# Minibinder mutations against an Actinophytocola anti-sigma factor antagonist

The target is an anti-sigma factor antagonist from Actinophytocola.

Target sequence: MVVHIEREIHDFVVLTRVHGELDHDSLDQLRRAFATALALATPPFPLVVDLDGVTFLTSAGLNELYLTDQRARARGVDLRIVATRREVLRPMEITRLTDLLDVRETLQDALSTAVTAKQP

Starting binder sequence: SMKVLGKVMIRVYEILSKYFGDEDPEGVRFFRKIMKFLFRFAEKHPDAFDKALDAKDDEEFLERIKDTIADENPEIEEILEEVIERVRRAR

Structure prediction before any mutation:
């Protein structure tokens, strides 16, 4: 199993980039990386998880994204997901996770701290 | 300026990750405490950390942060001293 996870900080935003397969075999590494990223996050700045390097996303990975979002909300931290690939978006759409999570098409948009851009 | 503080945050994260490990609970707790204080300190003193980024190495950077906040927060000063000691032992 090869999952590669990188962490960066951009203008107070903690960015976690995931490469490889998000499945049962990578779950412990994912849990630790996401828990650490959330612990480093500084409200009101968002936590960003970039999934555009992900090649396969299973129910285990989907559940971890869901749980991370719940934990982030409990701390007052907005979780933003960068996802454009079919291998990621399709499983999320099928499970309706795209209705729950804040999915962004670009890293630039996800890293933005402009809080009023979404409302008319 | 908040641009300088953003760079300080990156440097603090890099130091703590290097000497504690990037998922170590103590290093993460130190990061949160340090940055929570520095964020509020920089709101009142916007140019306070301009010189810290000119530091030649990790030890000097941390010393400059500690000197800048001088006596404002004993808990943060103690944390910084512990991180500095960790950096020294790794040499």
């Amino acid at each position: 199993m090869v999952v590669h996870i990188e962490r960066e900080i951009h203008d107070f935003v903690v960015l976690t980039r995931v490469h490889g397969e998000l499945d049962h075999d990578s779950l412990d590494q994912l849990r630790r990386a996401f828990a650490t990223a959330l612990a480093l996050a500084t409200p009101p700045f968002p936590l960003v998880v970039d999934l555009d390097g992900v090649t396969f996303l299973t129910s285990a990975g989907l559940n971890e994204l869901y749980l991370t979002d719940q934990r982030a909300r409990a701390r007052g931290v907005d979780l933003r997901i960068v996802a454009t690939r079919r291998e990621v978006l399709r499983p999320m759409e099928i499970t309706r996770l795209t209705d729950l999570l804040d999915v962004r098409e670009t890293l630039q948009d996800a890293l933005s701290t402009a809080v009023t851009a979404k409302q008319p | 300026s908040m641009k300088v503080l953003g760079k300080v945050m990156i440097r603090v994260y890099e130091i703590l990750s290097k000497y504690f490990g990037d998922e170590d609970p103590e290093g993460v707790r130190f990061f949160r405490k340090i940055m929570k204080f520095l964020f509020r300190f920089a709101e009142k003193h916007p140019d306070a950390f301009d010189k810290a980024l000119d530091a030649k190495d990790d030890e000097e950077f941390l010393e400059r942060i500690k000197d800048t906040i001088a006596d404002e927060n004993p808990e943060i000063e103690e944390i910084l001293e512990e991180v500095i000691e960790r950096v020294r032992r790794a040499r």

All structures and binding changes here are computed predictions, not measurements.

## Trial 1: Met9Leu + Tyr13Phe

With Met9Leu + Tyr13Phe, the binder is predicted to grip the target far worse than the starting design. In the binder's first helix, Met9 lies against target Ile9 and Phe12, and Tyr13 against target Arg7, Ile9 and Leu40. The variant cannot be placed reliably, so the cost could come from leucine's branching, the missing hydroxyl or both.

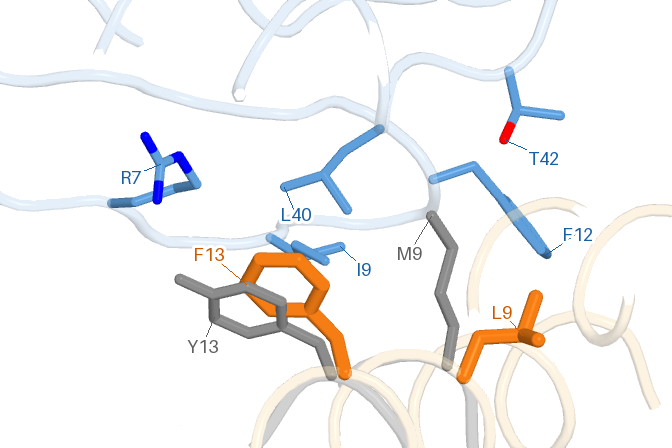
Met9Leu + Tyr13Phe overlaid on the earlier pose, with old side chains gray, new ones orange, and target Arg7, Ile9, Phe12 and Leu40 blue. Here and below, any dashes link polar atoms that lie close in one sampled model; only those that persist from model to model count as bonds in the text.

## Trial 2: Asp22Gln + Glu23Asp

In the model, Asp22Gln + Glu23Asp appears to compromise binding severely. The binder's loop residues Asp22 and Glu23 form salt bridges with target Arg7 and Arg32, respectively. Neutralizing one acid and shortening the other plausibly weakens both links, though the variant gives no dependable structure to check.

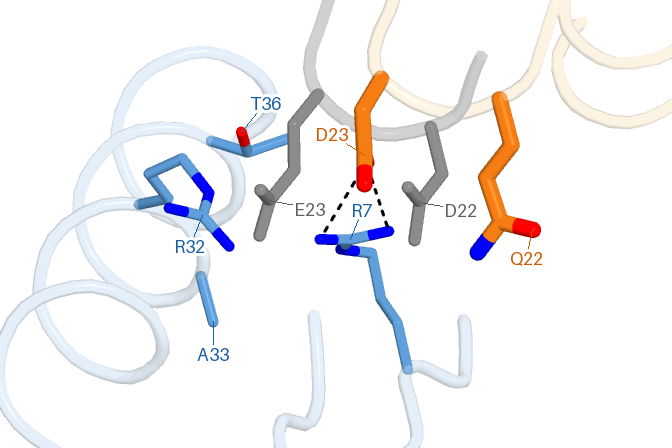
Asp22Gln + Glu23Asp with target Arg7, Arg32, Ala33 and Thr36.

## Trial 3: Ser17Val + Phe39Tyr

Following Ser17Val + Phe39Tyr, the complex shows essentially unchanged predicted binding, and the starting design remains the running best. Binder position 17 makes no lasting contact either way. In the second helix, Phe39 touches target Phe12 and Phe45, whereas tyrosine keeps only Phe45. Binder Met35 gains target Phe12 and Thr42, but binder Met9 and Arg32 lose their packing against target Ile9 and Ala39, respectively. These changes may cancel.

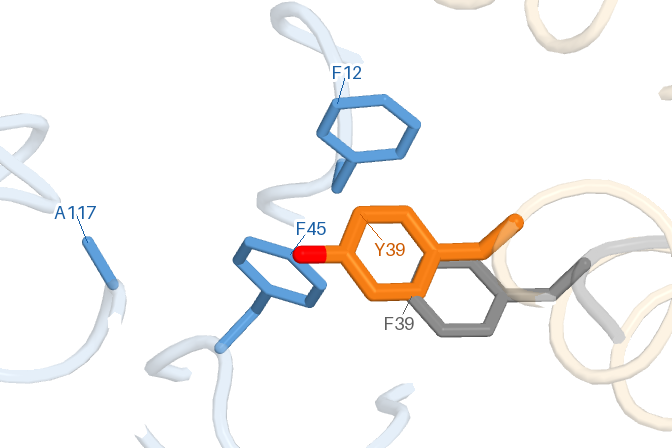
Phe39Tyr with target Phe12, Phe45 and Ala117.

## Trial 4: Glu23Trp

With Glu23Trp, the binder is expected to bind much less avidly. Binder Glu23 rests against target Thr36 and pairs with target Arg32, while the tryptophan variant has no clear placement. This lone mutation suggests that a bulky, neutral ring is a poor substitute for that acid.

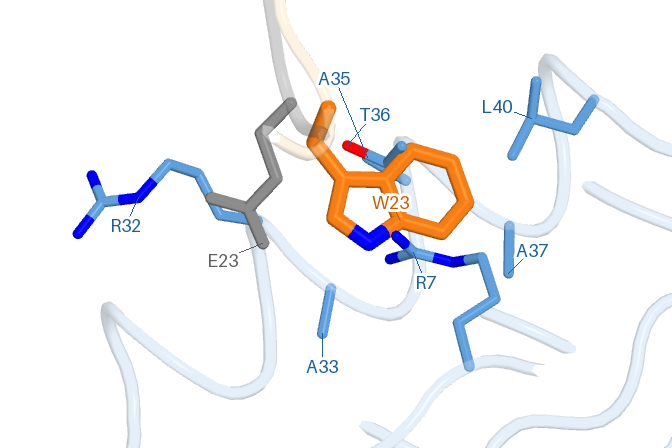
Glu23Trp overlaid on the earlier pose, with target Arg32, Ala33 and Thr36.

## Trial 5: Tyr13Trp + Phe31Tyr

With Tyr13Trp + Phe31Tyr installed, the design is predicted to be a far inferior binder. Both original rings sit on target Ile9 and Leu40. A larger ring or an added hydroxyl may fit this hydrophobic patch badly, but the variant's contacts are too uncertain to tell.

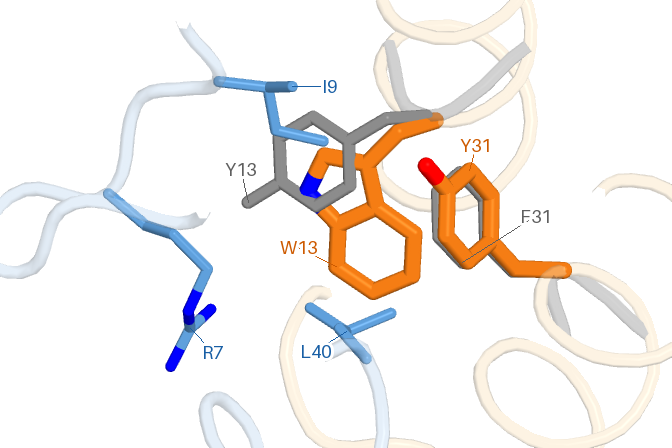
Tyr13Trp + Phe31Tyr overlaid on the earlier pose, with target Arg7, Ile9 and Leu40.

## Trial 6: Met2His + Arg32Phe

With Met2His + Arg32Phe, the modelled grip is far worse, and no trustworthy complex emerges. Binder Met2 touches target Phe12, and binder Arg32 hydrogen-bonds to the backbone of target Ala39. Phenylalanine removes a possible repulsion from target Arg75, but it cannot make that bond, and histidine brings polarity to a hydrophobic contact. Either mutation could be responsible.

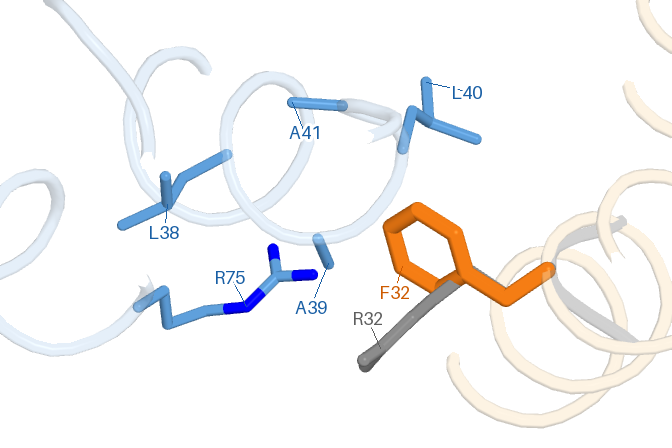
Arg32Phe overlaid on the earlier pose, with target Ala39, Leu40 and Arg75.

## Trial 7: Gly6Ala + Lys36Glu

By the computation, Gly6Ala + Lys36Glu appears to boost binding, and both mutations enter the running best. Gly6, in the binder's first helix, only grazes target Phe12, whereas alanine settles against it. Binder position 36 has no steady contact before or after. The added methyl, which also favors a helix, is a plausible cause, although the charge reversal may contribute.

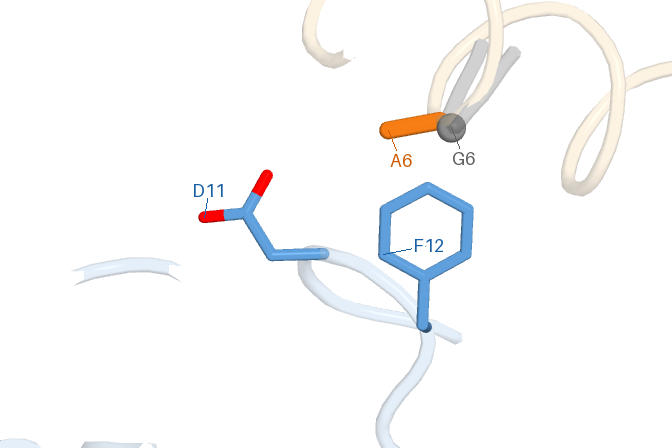
Gly6Ala with target Asp11 and Phe12.

## Trial 8: Met35His

Following Met35His, the complex shows greatly impaired predicted binding and no reliable arrangement. Binder Met35 has no persistent target contact in the running best, so contacts do not explain the loss. Its reach to target Phe12 and Thr42 in trial 3 hints at a site that prefers a nonpolar side chain.

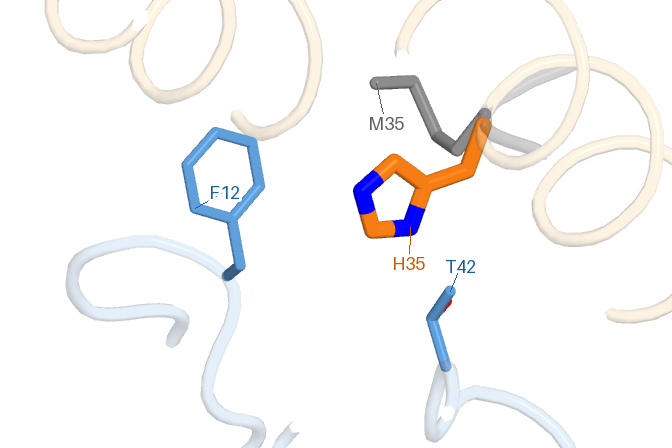
Met35His overlaid on the earlier pose, with target Phe12 and Thr42.

## Trial 9: Met2Ile + Asp22Trp

With Met2Ile + Asp22Trp, the binder is expected to bind far less avidly. Tryptophan cannot reproduce the salt bridge from binder Asp22 to target Arg7, and isoleucine reshapes a side chain that touches target Phe12. The variant's position is uncertain, and the two effects cannot be separated.

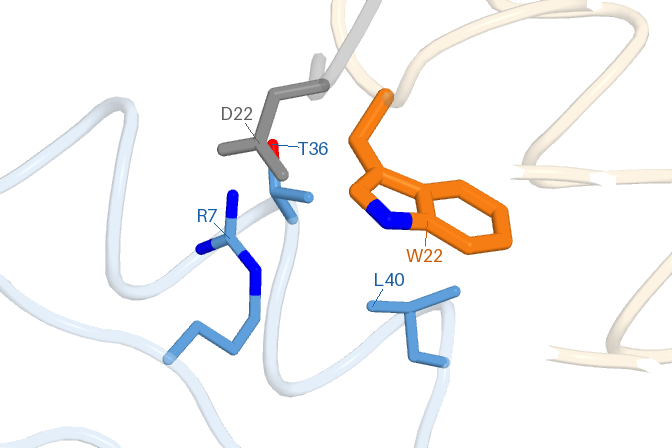
Asp22Trp with target Arg7, Thr36 and Leu40.

## Trial 10: Ile10Lys + Ala42Val

With Ile10Lys + Ala42Val installed, the design is predicted to be a far superior binder and becomes the running best. Binder Ile10 leans on target Ile9, while lysine merely brushes target Ile9 and His10. Binder position 42 makes no steady contact in either form. The contacts do not account for so large a gain, and neither mutation can take sole credit.

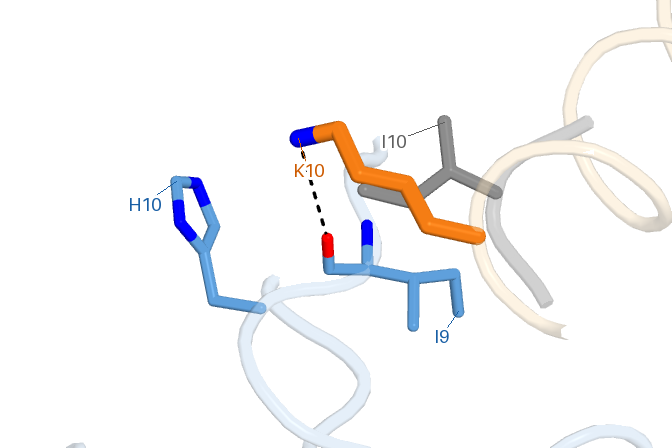
Ile10Lys with target Ile9 and His10.

## Trial 11: Glu23Val + Val28Ile

With Glu23Val + Val28Ile, the binder grips far worse in the model. In the running best, binder Glu23 pairs with target Arg32 and hydrogen-bonds to the backbone of target Ala33. Valine loses both links and only skims target Thr36. Binder Ile28 keeps Val28's contacts with target Ala39 and Leu40 and adds Thr36, which apparently cannot make up for the missing acid.

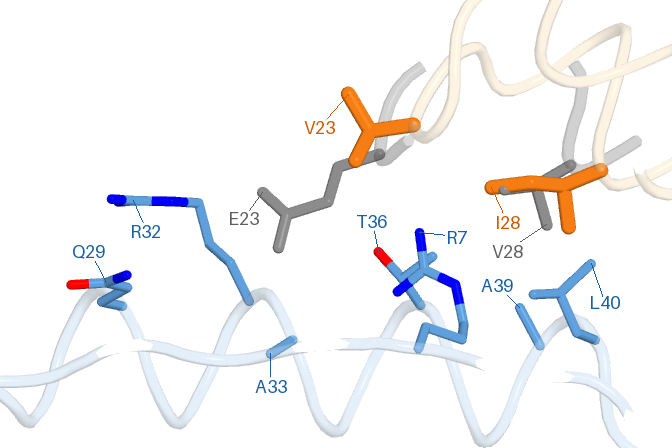
Glu23Val + Val28Ile with target Arg32, Ala33, Thr36, Ala39 and Leu40.

## Trial 12: Phe31Gln + Met35Leu

In the prediction, Phe31Gln + Met35Leu appears to be neutral, and neither mutation is kept. Binder Gln31 still meets target Leu40, and binder Leu35 keeps the contacts with target Phe12 and Thr42 that Met35 now makes. Binder Arg32 loses its packing against target Ala39. At least in this pairing, position 31 seems not to need a ring.

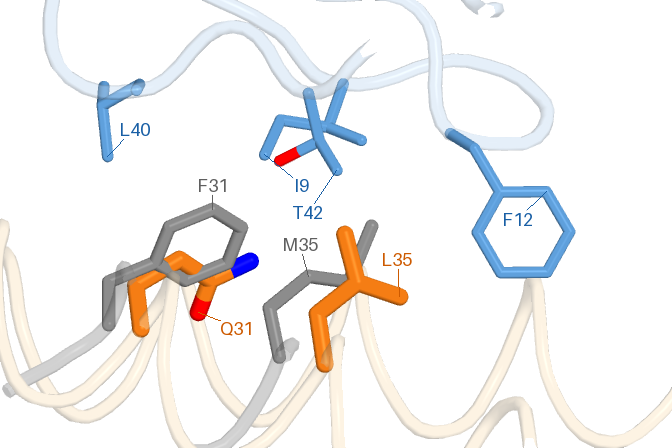
Phe31Gln + Met35Leu with target Ile9, Phe12, Leu40 and Thr42.

## Trial 13: Lys10Ala + Glu23Phe

Following Lys10Ala + Glu23Phe, the complex shows sharply impaired computed binding. Binder Phe23 covers target Arg32, Ala33 and Thr36 but offers neither glutamate's salt bridge nor its hydrogen bond, and neighboring Asp22 loses a backbone hydrogen bond with target Arg7. Packing seems unable to replace these polar links, though Ala10, which only grazes target Ile9, may share the blame.

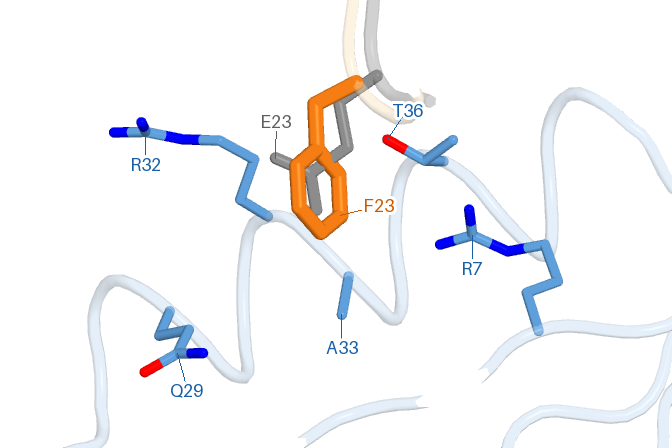
Glu23Phe with target Arg7, Arg32, Ala33 and Thr36.

## Trial 14: Tyr13Arg

With Tyr13Arg, the binder is expected to bind much less avidly, and it finds no convincing placement. Binder Tyr13 spans target Arg7, Ile9 and Leu40. Arginine probably sacrifices that ring packing while putting a positive charge beside the target's arginine.

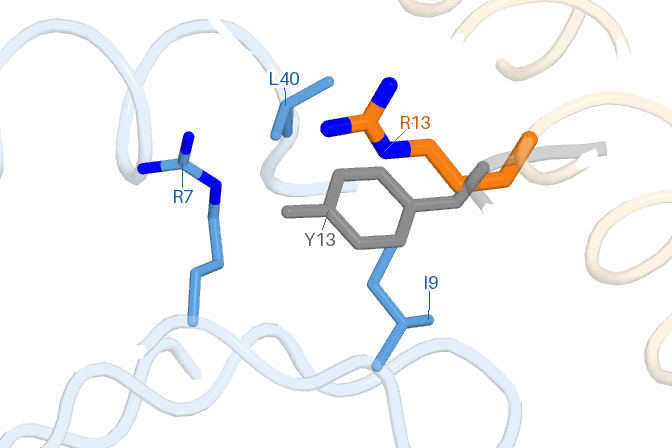
Tyr13Arg with target Arg7, Ile9 and Leu40.

## Trial 15: Leu5Met + Glu23Lys

With Leu5Met + Glu23Lys installed, the design is modelled as a far inferior binder, with no well-defined complex. Lysine would likely repel target Arg32, which binder Glu23 attracts. Binder Leu5 sits against target Phe12, so its replacement could also matter.

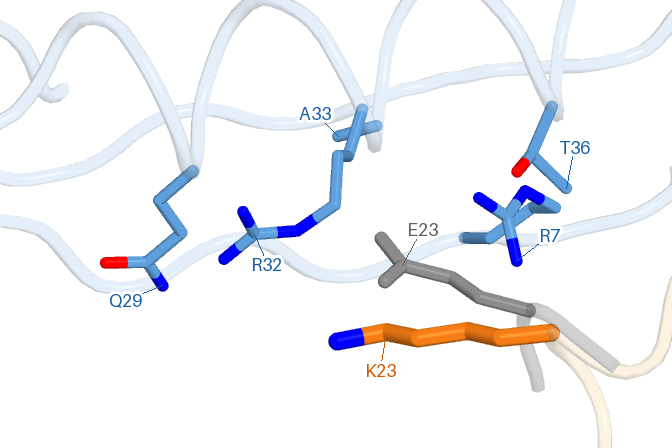
Glu23Lys with target Arg32, Ala33 and Thr36.

## Trial 16: Phe39Tyr

With Phe39Tyr, the binder is predicted to grip the target better, and the mutation is kept. In the running best, binder Phe39 touches only target Phe45, while tyrosine reaches Phe12 too. Elsewhere, binder Lys10 gains a salt bridge with target Glu8, and binder Tyr13 a hydrogen bond to target Arg7, suggesting a subtle reseating. Trial 3 pairs the same mutation with Ser17Val in the starting design without benefit, so its value seems to depend on the surrounding sequence.

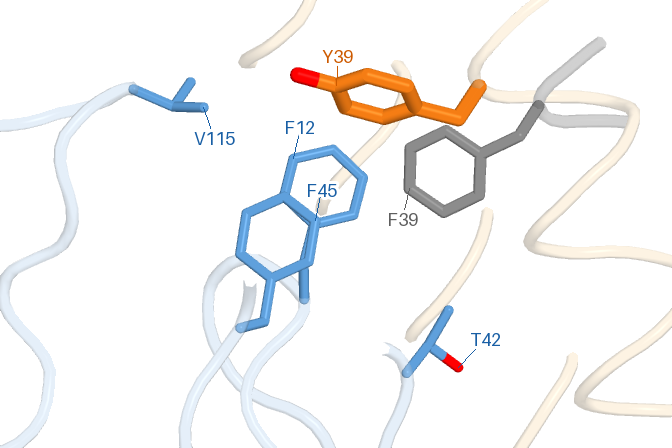
Phe39Tyr with target Phe12, Thr42, Phe45 and Val115.

## The final design

The overall best carries Gly6Ala + Ile10Lys + Lys36Glu + Phe39Tyr + Ala42Val. It is predicted to bind far better than the starting design, with a confidently modelled interface.

Final binder sequence: SMKVLAKVMKRVYEILSKYFGDEDPEGVRFFRKIMEFLYRFVEKHPDAFDKALDAKDDEEFLERIKDTIADENPEIEEILEEVIERVRRAR

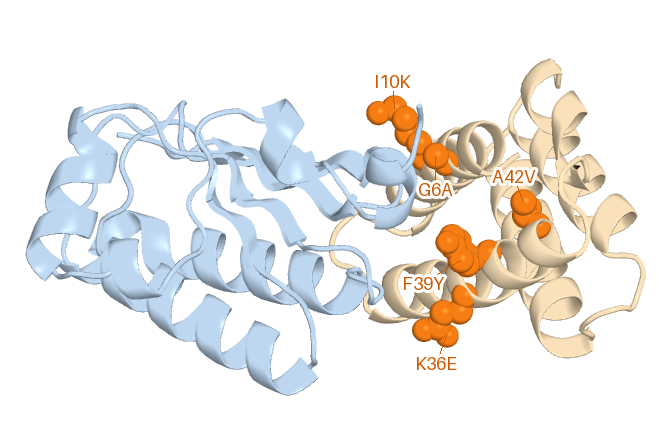
The final complex, with the target pale blue, the binder pale orange and the side chains that differ from the start as orange spheres.

## What this target wants from a binder

The predictions favor hydrophobic cover around target Phe12, supplied by binder Leu5, Ala6, Met9, Met35 and Tyr39, with the last two also reaching target Phe45. Binder Tyr13, Val28, Phe31 and Arg32 cover a second patch around target Leu40. Every variant that replaces Tyr13 fares far worse, whereas Gln31 and Leu35 are tolerated together.

They also favor complementary charges: binder Asp22 for target Arg7, binder Glu23 for target Arg32, and binder Lys10 for target Glu8. On the binder, they argue against replacing the loop acids with hydrophobic or positive side chains, against arginine at position 13, and against histidine at position 35.